Target, a DUF3343 domain-containing protein from Chloroflexota: MESLYGVVLFHSTSHTLRAEKVLQKAGISCKLIPVPRHLSSDCGVCLRIKRADKEVVRRVLEAARLEIEGVHEI

Starting design, an 89-residue minibinder: SVDEMAAFRALADLIMEYLEKTKGKDLNALNALDYVIENAKDPAIKELYKKFRKYIIKNGIKTKYKTPDELIDGIQAIFNQFLKWLENQ

A model of the two together, with the target as the first chain:
């Protein structure tokens, strides 16, 4: 059975933390986790999100002018 | 044993508190770590941060930063190096 989660990758720890605050303020569930070993990222942490929230997360972060490195389903 | 992600997260949270308290005007890693050590709630994590602070001093690692983002990113990168160094002791 596939995971119900995705991960959002960022270019730095400060971007990741800022994004976490933005998502929390928007009422979107997320968790700071180590980047999964099968993924490559500019920093070692990322945000785990519900897979179903992928599009709303992208929109909210774009509205906050927060650049993301990528979004991956896990 | 110490949960590395919990330590990484608590470090980030406490640096952000420090930056709010100082209004981003004190960008010295040792001053930030003094705040972190004082306010860490888990005793094992607090001891880890004390060792981390000593690691920075002993190795002459950069402590002054230009922006709040650079302070967070710098301290977190050095913490990663420190954890790796600890593994090899």
């Amino acid at each position: 059975m596939e995971s119900l989660y995705g991960v959002v990758l960022f270019h730095s720890t400060s971007h990741t933390l800022r994004a976490e605050k933005v998502l929390q303020k928007a009422g979107i569930s997320c968790k700071l986790i180590p980047v999964p070993r099968h993924l490559s990222s500019d920093c070692g942490v990322c945000l785990r999100i519900k897979r179903a929230d992928k599009e709303v997360v992208r929109r909210v972060l774009e509205a906050a002018r927060l650049e993301i490195e990528g979004v991956h389903e896990i | 044993s110490v949960d590395e992600m919990a330590a990484f997260r608590a470090l980030a949270d406490l640096i952000m508190e420090y930056l709010e308290k100082t209004k981003g005007k004190d960008l010295n890693a040792l001053n930030a770590l003094d705040y972190v050590i004082e306010n860490a709630k888990d005793p094992a994590i607090k001891e880890l941060y004390k060792k981390f602070r000593k690691y920075i001093i002993k190795n002459g690692i950069k402590t002054k930063y230009k922006t709040p983002d650079e302070l967070i990113d710098g301290i977190q990168a050095i913490f990663n190096q420190f954890l790796k160094w600890l593994e090899n002791q």

The site on the target includes helical residues (Thr13, Ser14, Leu17, Arg18, Glu20 and Arg37), strand residues (Leu32, Ile33, Pro34 and Val45) and loop residues (Ser12, Val35 and the stretch from Ser40 to Gly44). However believable they seem, all structures and binding effects here are computed, not measured. Each trial replaces one or more binder residues in the baseline, meaning the best design so far. The first baseline is the starting design, which cannot be placed on the target with confidence.

What is the verdict on I72D in the first trial: tighter, looser or the same predicted binding? Tighter. The binder now has a modelled position on the target, yet the new Asp72, in its fourth helix, makes no lasting contact there. The replacement trades a hydrophobic side chain for a small, charged one, and the contacts do not reveal why that helps. I72D is carried into the baseline.

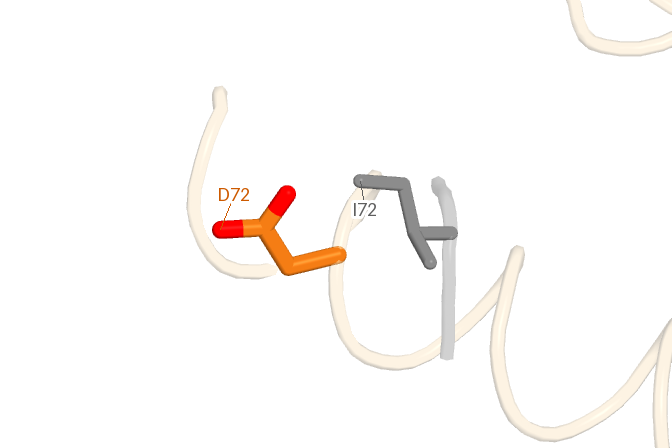
I72D in an overlay, with the old side chain gray and the new one orange; target residues are blue in these close-ups, but none is near enough to be drawn here. These views use one predicted model apiece and draw its polar contacts as dashes; only those that persist from model to model count as bonds in the text.

How does N80E alter the modelled interaction between binder and target? It diminishes it. In the baseline, Asn80 of the binder's fourth helix hydrogen-bonds to the target's backbone at Asp42 and Gly44, whereas the variant has no reliable placement. An asparagine amide can donate hydrogen bonds, which a charged glutamate cannot. Losing that ability while bringing negative charge toward the target's Asp42 probably accounts for the result, and Asn80 stays.

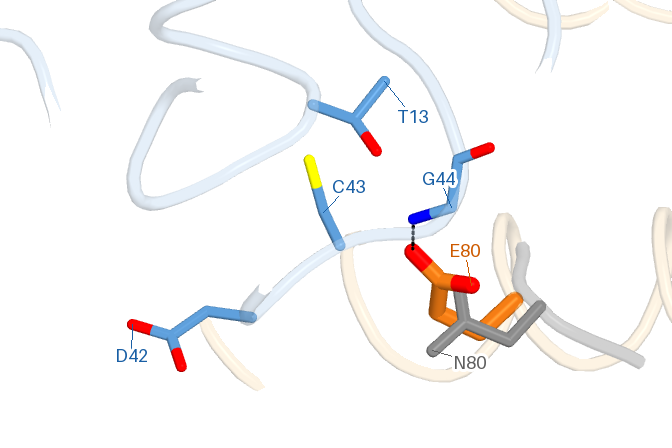
N80E, shown with target residues Thr13, Asp42, Cys43 and Gly44.

Is the combination of F8I and E87D an upgrade over the baseline for predicted binding? No, it is a large downgrade. Phe8, in the binder's first helix, rests against the target's Thr13 and Val45, while Glu87 in the fourth helix has no persistent partner. With both replaced, the binding arrangement becomes uncertain. The lost aromatic ring is the likelier cause, since a shorter, branched isoleucine cannot cover the same surface, but this trial does not separate the two changes. Neither is kept.

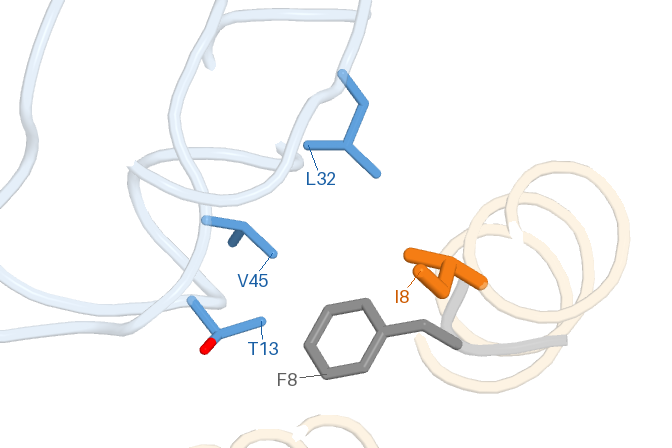
F8I, shown with target residues Thr13, Leu32 and Val45.

Relative to the baseline, is the A12L variant predicted to bind more tightly or more loosely? More loosely. Ala12, in the binder's first helix, only grazes the target's Thr13 and Leu17, and with leucine there the complex cannot be modelled with confidence. Light contact need not mean spare room: the larger side chain may hold the helix away from the target. Alanine remains.

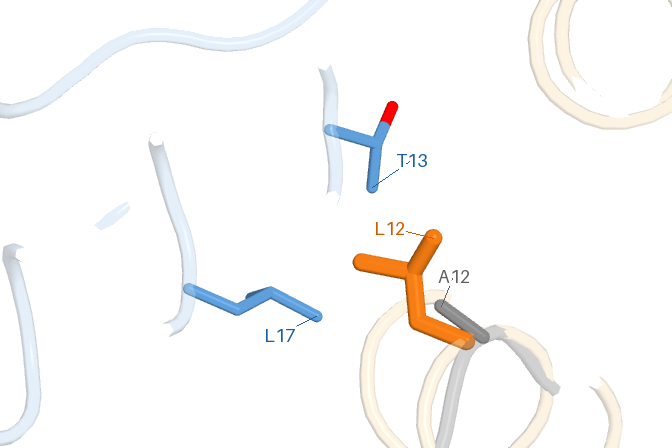
A12L in an overlay, with target residues Thr13 and Leu17.

What is the verdict on M5W, I15V and D72I together: tighter, looser or the same predicted binding? Much tighter. Met5, in the binder's first helix, lies against the target's Leu32, Ile33 and Pro34. Tryptophan keeps those contacts and extends to Val45, as suits a broad ring on a hydrophobic surface. Position 15 of the same helix has no lasting target contact as either isoleucine or valine. Position 72, back to its original isoleucine, now meets the target's Ser14, where the aspartate had no regular partner.

The binder also shifts on the target. Its Ala12 settles against Leu17, its Asp69 against Ser14, and its Met16 trades Ser14 for Lys21. Meanwhile its Phe8 leaves Thr13, and its Gln76 loses a hydrogen bond to that residue's backbone. No single replacement can take the credit, and all three enter the baseline. The reversal at position 72 suggests that a residue's value depends on the rest of the design.

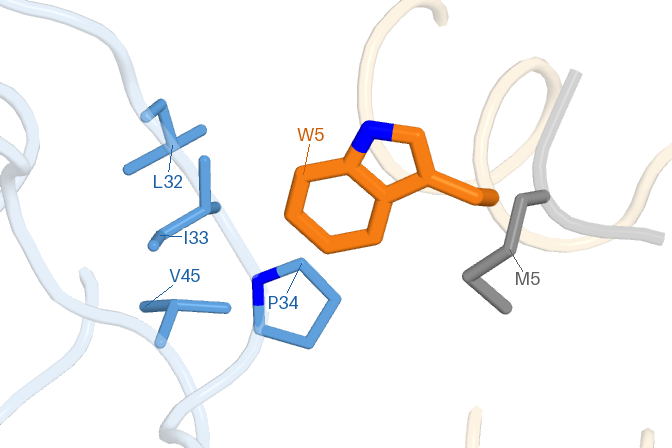
M5W in an overlay, with target residues Leu32, Ile33, Pro34 and Val45.

How do R9E and D69Q, made together, alter the modelled interaction? They diminish it greatly. Arg9 in the binder's first helix forms a salt bridge with the target's Glu20 and touches Leu32. Asp69 in the fourth helix forms one with the target's Arg18 and touches Ser14. The variant, which finds no dependable position, reverses the first charge and neutralizes the second. Repulsion from Glu20 and the lost pairing with Arg18 could each contribute, and both replacements are dropped.

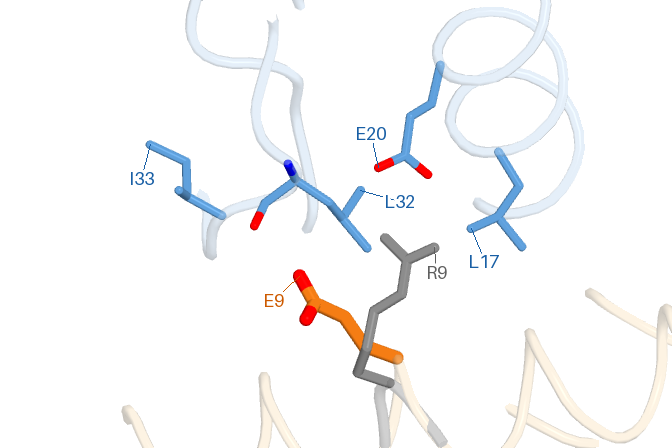
R9E in an overlay, with target residues Leu17, Glu20, Leu32 and Ile33.

Is M16L an upgrade over the baseline for predicted binding? No, it is a downgrade. Met16, in the binder's first helix, lies along the target's Leu17 and Lys21, whereas leucine merely brushes Leu17. Both side chains are hydrophobic, so the difference is probably one of shape, with the long, flexible methionine reaching surface that the branched leucine misses. The baseline keeps Met16.

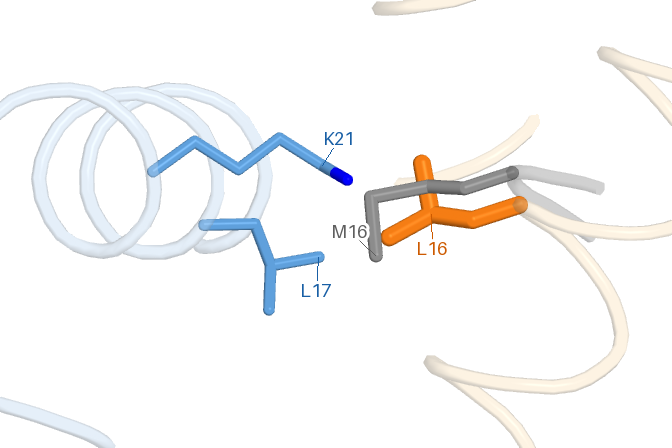
M16L, shown with target residues Leu17 and Lys21.

Relative to the baseline, is a variant with R9Y, M16I and E20D predicted to bind more tightly or more loosely? Far more loosely. All three positions are in the binder's first helix, and the variant yields no trustworthy arrangement. Tyrosine cannot reproduce Arg9's salt bridge to the target's Glu20, and isoleucine may lack the reach of Met16 toward Leu17 and Lys21. The binder's own Glu20 has no regular target contact to lose. The blame cannot be divided among the three, and none is adopted.

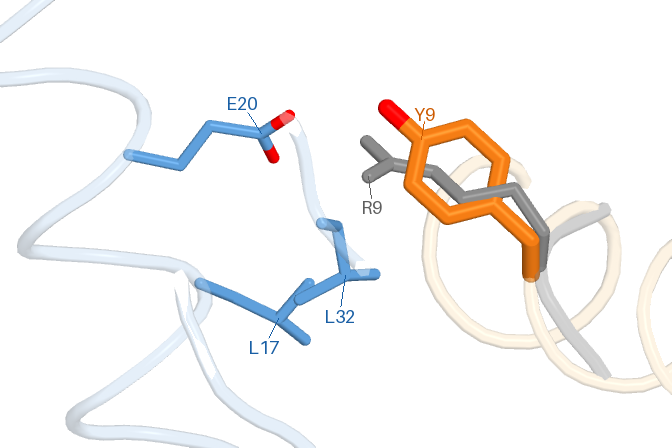
R9Y in an overlay, with target residues Leu17, Glu20 and Leu32.

What is the verdict on F8L: tighter, looser or the same predicted binding? Looser. In this baseline the binder's Phe8 leans on the target's Val45, while leucine holds no lasting contact with the target. Hydrophobic character alone seems insufficient here, and the length and flat face of the ring probably matter. That agrees with the earlier variant containing F8I, and Phe8 stays.

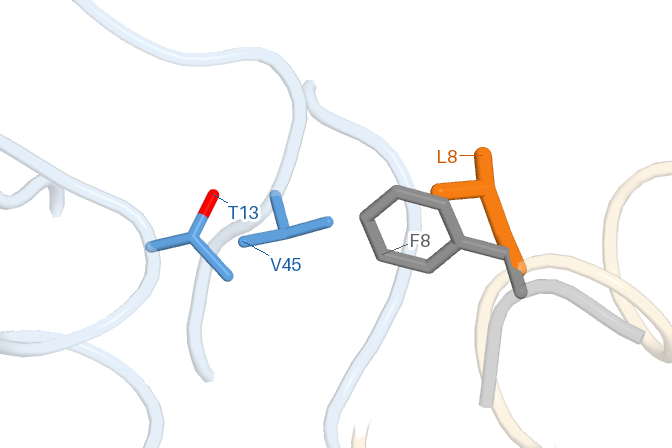
F8L, shown with target residues Thr13 and Val45.

How does the pair R9Q and M16R alter the modelled interaction? It enhances it. At binder position 9, arginine's salt bridge to the target's Glu20 disappears, but glutamine hydrogen-bonds to the backbone of Leu32 and fits against Leu32, Ile33, Pro34 and Val45. At position 16, arginine gives up methionine's contact with Lys21, stays against Leu17, hydrogen-bonds to that residue's backbone and takes over the salt bridge to Glu20.

The binder shifts again, and its Trp5 moves off the target's Leu32, Ile33 and Val45 onto Val35, Arg37 and Asp42. The two replacements appear to cooperate, with the positive charge supplied from position 16 and position 9 freed to cover the hydrophobic strands. Both are carried forward.

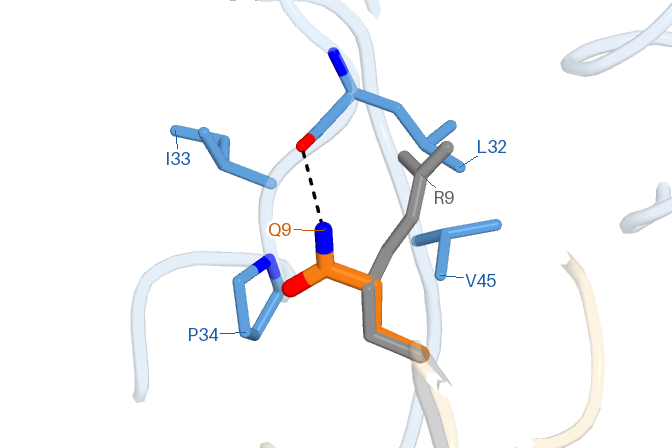
R9Q in an overlay, with target residues Leu32, Ile33, Pro34 and Val45.

Is Q9R an upgrade over this new baseline for predicted binding? No, it is a large downgrade. Of the contacts made by the binder's Gln9, arginine retains only the one against the target's Leu32, and it does not recover its former salt bridge. The binder's Arg16 also loses its hydrogen bond to the Leu17 backbone. With Arg16 already in place to pair with the target's Glu20, a second arginine seems to bring an unpartnered charge to a hydrophobic patch. Gln9 is retained.

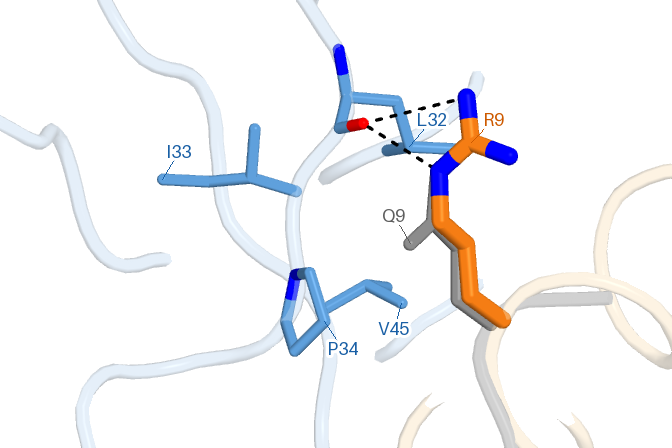
Q9R, shown with target residues Leu32, Ile33, Pro34 and Val45.

Relative to the baseline, is the Q9L variant predicted to bind more tightly or more loosely? More tightly. Leucine gives up glutamine's hydrogen bond to the target's Leu32 backbone but still covers Leu32, Ile33, Pro34 and Val45. In the fourth helix, the binder's Gln76 gains a hydrogen bond to the target's Thr13. The likely lesson is that a nonpolar side chain matches this patch well enough to outweigh the lost bond, since burying it does not require stripping water from a polar group. Leu9 joins the baseline.

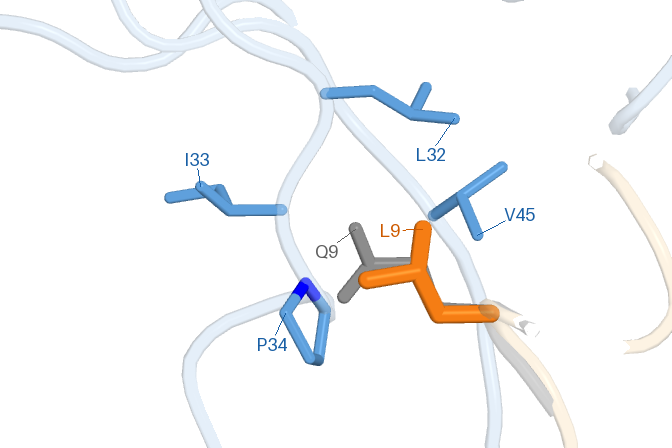
Q9L, shown with target residues Leu32, Ile33, Pro34 and Val45.

What is the verdict on R16K: tighter, looser or the same predicted binding? Looser. Like arginine, lysine lies against the target's Leu17 and forms a salt bridge with Glu20, so the local contacts do not explain the drop. Farther away, the binder's Ile72 loses touch with the target's Ser14. Arginine's longer side chain and broad charged tip may seat the binder better, and Arg16 stays.

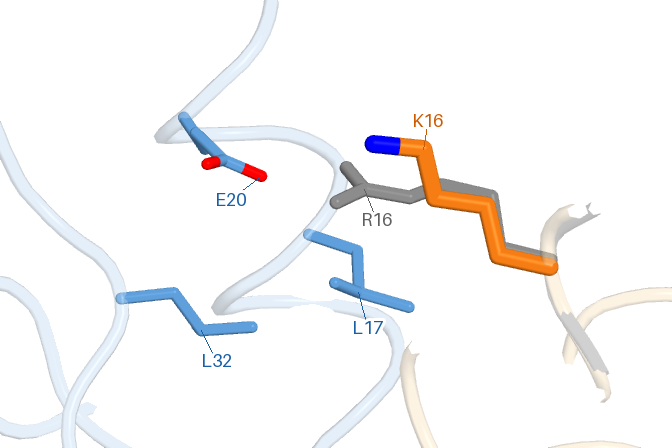
R16K, shown with target residues Leu17, Glu20 and Leu32.

How does R16M alter the modelled interaction? It diminishes it greatly. Methionine still touches the target's Leu17 but cannot form the salt bridge with Glu20. Other contacts also go: the binder's Leu9 parts from Ile33, its Ile72 parts from Ser14, and its Gln76 loses the hydrogen bond to Thr13. Methionine served in earlier baselines, but those had Arg9 to pair with the target's Glu20. Now neither position offers a positive charge, which may be why this costs more than lysine does. The replacement is discarded.

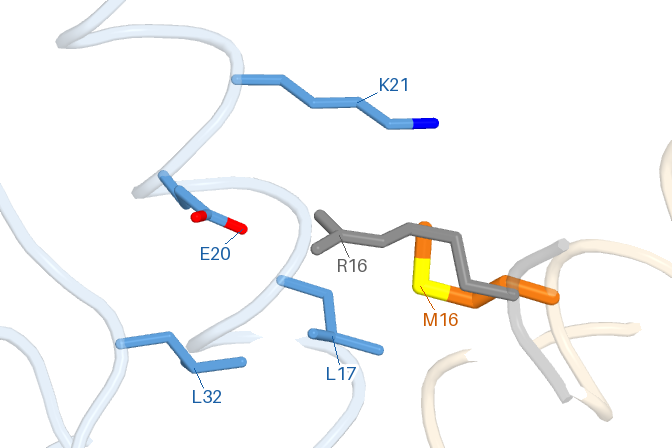
R16M, shown with target residues Leu17, Glu20, Lys21 and Leu32.

Is the combination of L9D and D73L an upgrade over the baseline for predicted binding? No, it is a large downgrade, and the binder's position becomes doubtful. Its Leu9 covers the target's Leu32, Ile33, Pro34 and Val45, a poor setting for a charged aspartate. Its Asp73, in the fourth helix, sits against the target's Ser14 and hydrogen-bonds to Ser12, Ser14 and the backbone of Thr13 and Ser14, bonds that a leucine side chain cannot make. Either mismatch could be responsible, and neither replacement is kept.

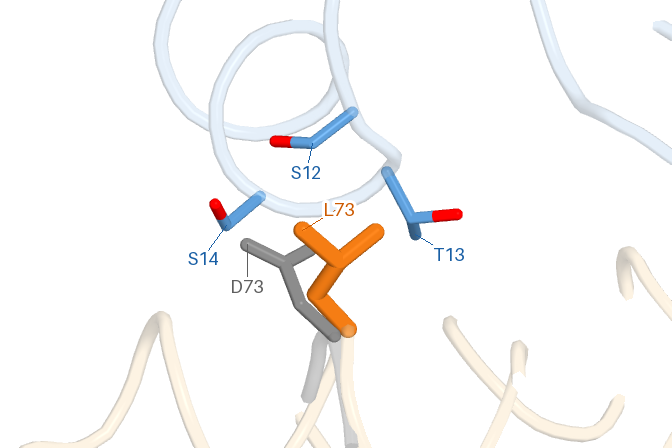
D73L in an overlay, with target residues Ser12, Thr13 and Ser14.

Relative to the baseline, is a variant with D73E and N80D predicted to bind more tightly or more loosely? Far more loosely, with no convincing placement on the target. Glutamate preserves the charge of the binder's Asp73, but its extra carbon may push the carboxylate out of line with the target's Ser12, Thr13 and Ser14. The binder's Asn80 now touches the target's Cys43 and hydrogen-bonds to its backbone, and aspartate has a similar shape without the amide donor. That echoes N80E, although the two changes here are not separated. The baseline stands.

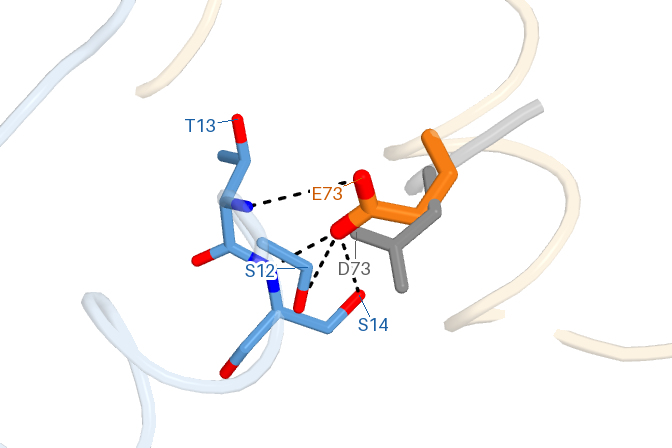
D73E, shown with target residues Ser12, Thr13 and Ser14.

What is the verdict on F8Y: tighter, looser or the same predicted binding? About the same. Tyrosine preserves the contacts that the binder's Phe8 now makes with the target's Cys43, Gly44 and Val45, and it adds a hydrogen bond to Thr13. The binder's Gln76, however, loses its own hydrogen bond to Thr13, so the gain and the loss may cancel. The baseline keeps phenylalanine.

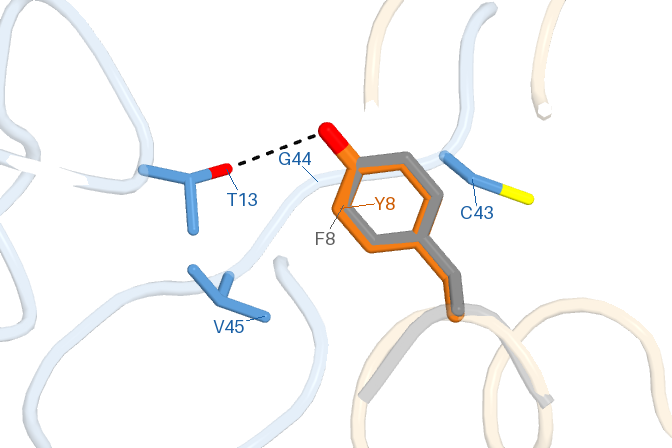
F8Y, shown with target residues Thr13, Cys43, Gly44 and Val45.

The best design overall is the one produced by Q9L. It differs from the start by M5W, R9L, I15V and M16R, has a confidently modelled interface and is predicted to bind far better.

Its sequence is: SVDEWAAFLALADLVREYLEKTKGKDLNALNALDYVIENAKDPAIKELYKKFRKYIIKNGIKTKYKTPDELIDGIQAIFNQFLKWLENQ

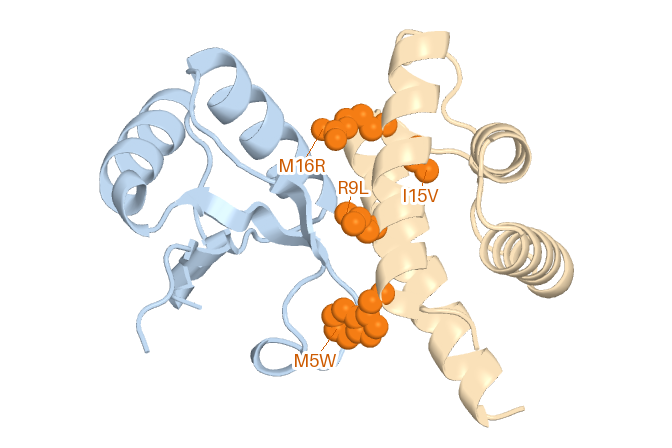
The whole final complex, with the target pale blue, the binder pale orange and the side chains that differ from the start as orange spheres.

The predictions favor a binder whose first helix covers the target's strands and adjoining loops with hydrophobic side chains. Trp5 spreads over the target's Pro34, Val35, Arg37, Asp42 and Cys43, although its benefit is never tested alone. Position 8 calls for an aromatic ring, phenylalanine or tyrosine, against Cys43, Gly44 and Val45. Position 9 does best with leucine over Leu32, Ile33, Pro34 and Val45, provided that position 16 supplies a positive partner for the target's Glu20, preferably arginine. Position 12 appears better left small.

From the fourth helix, the predictions favor mostly polar partners. The binder's Asp73 hydrogen-bonds to the target's Ser12, Thr13 and Ser14, its Gln76 to Thr13, and its Asn80 to the Cys43 backbone. Its Asp69 and Lys84 pair with the target's Arg18 and Asp42 respectively, while Ile72 adds a nonpolar surface against Thr13, Ser14 and Leu17. Of these, Gln76 and Lys84 are never varied, and Asp69 and Asp73 change only alongside other residues.

The computed results argue against a smaller aliphatic side chain at binder position 8, a charge at 9 once Arg16 is present, added bulk at 12, loss of the positive charge at 16 and an acid at 80. They also advise caution with any change to the length or polarity of Asp73.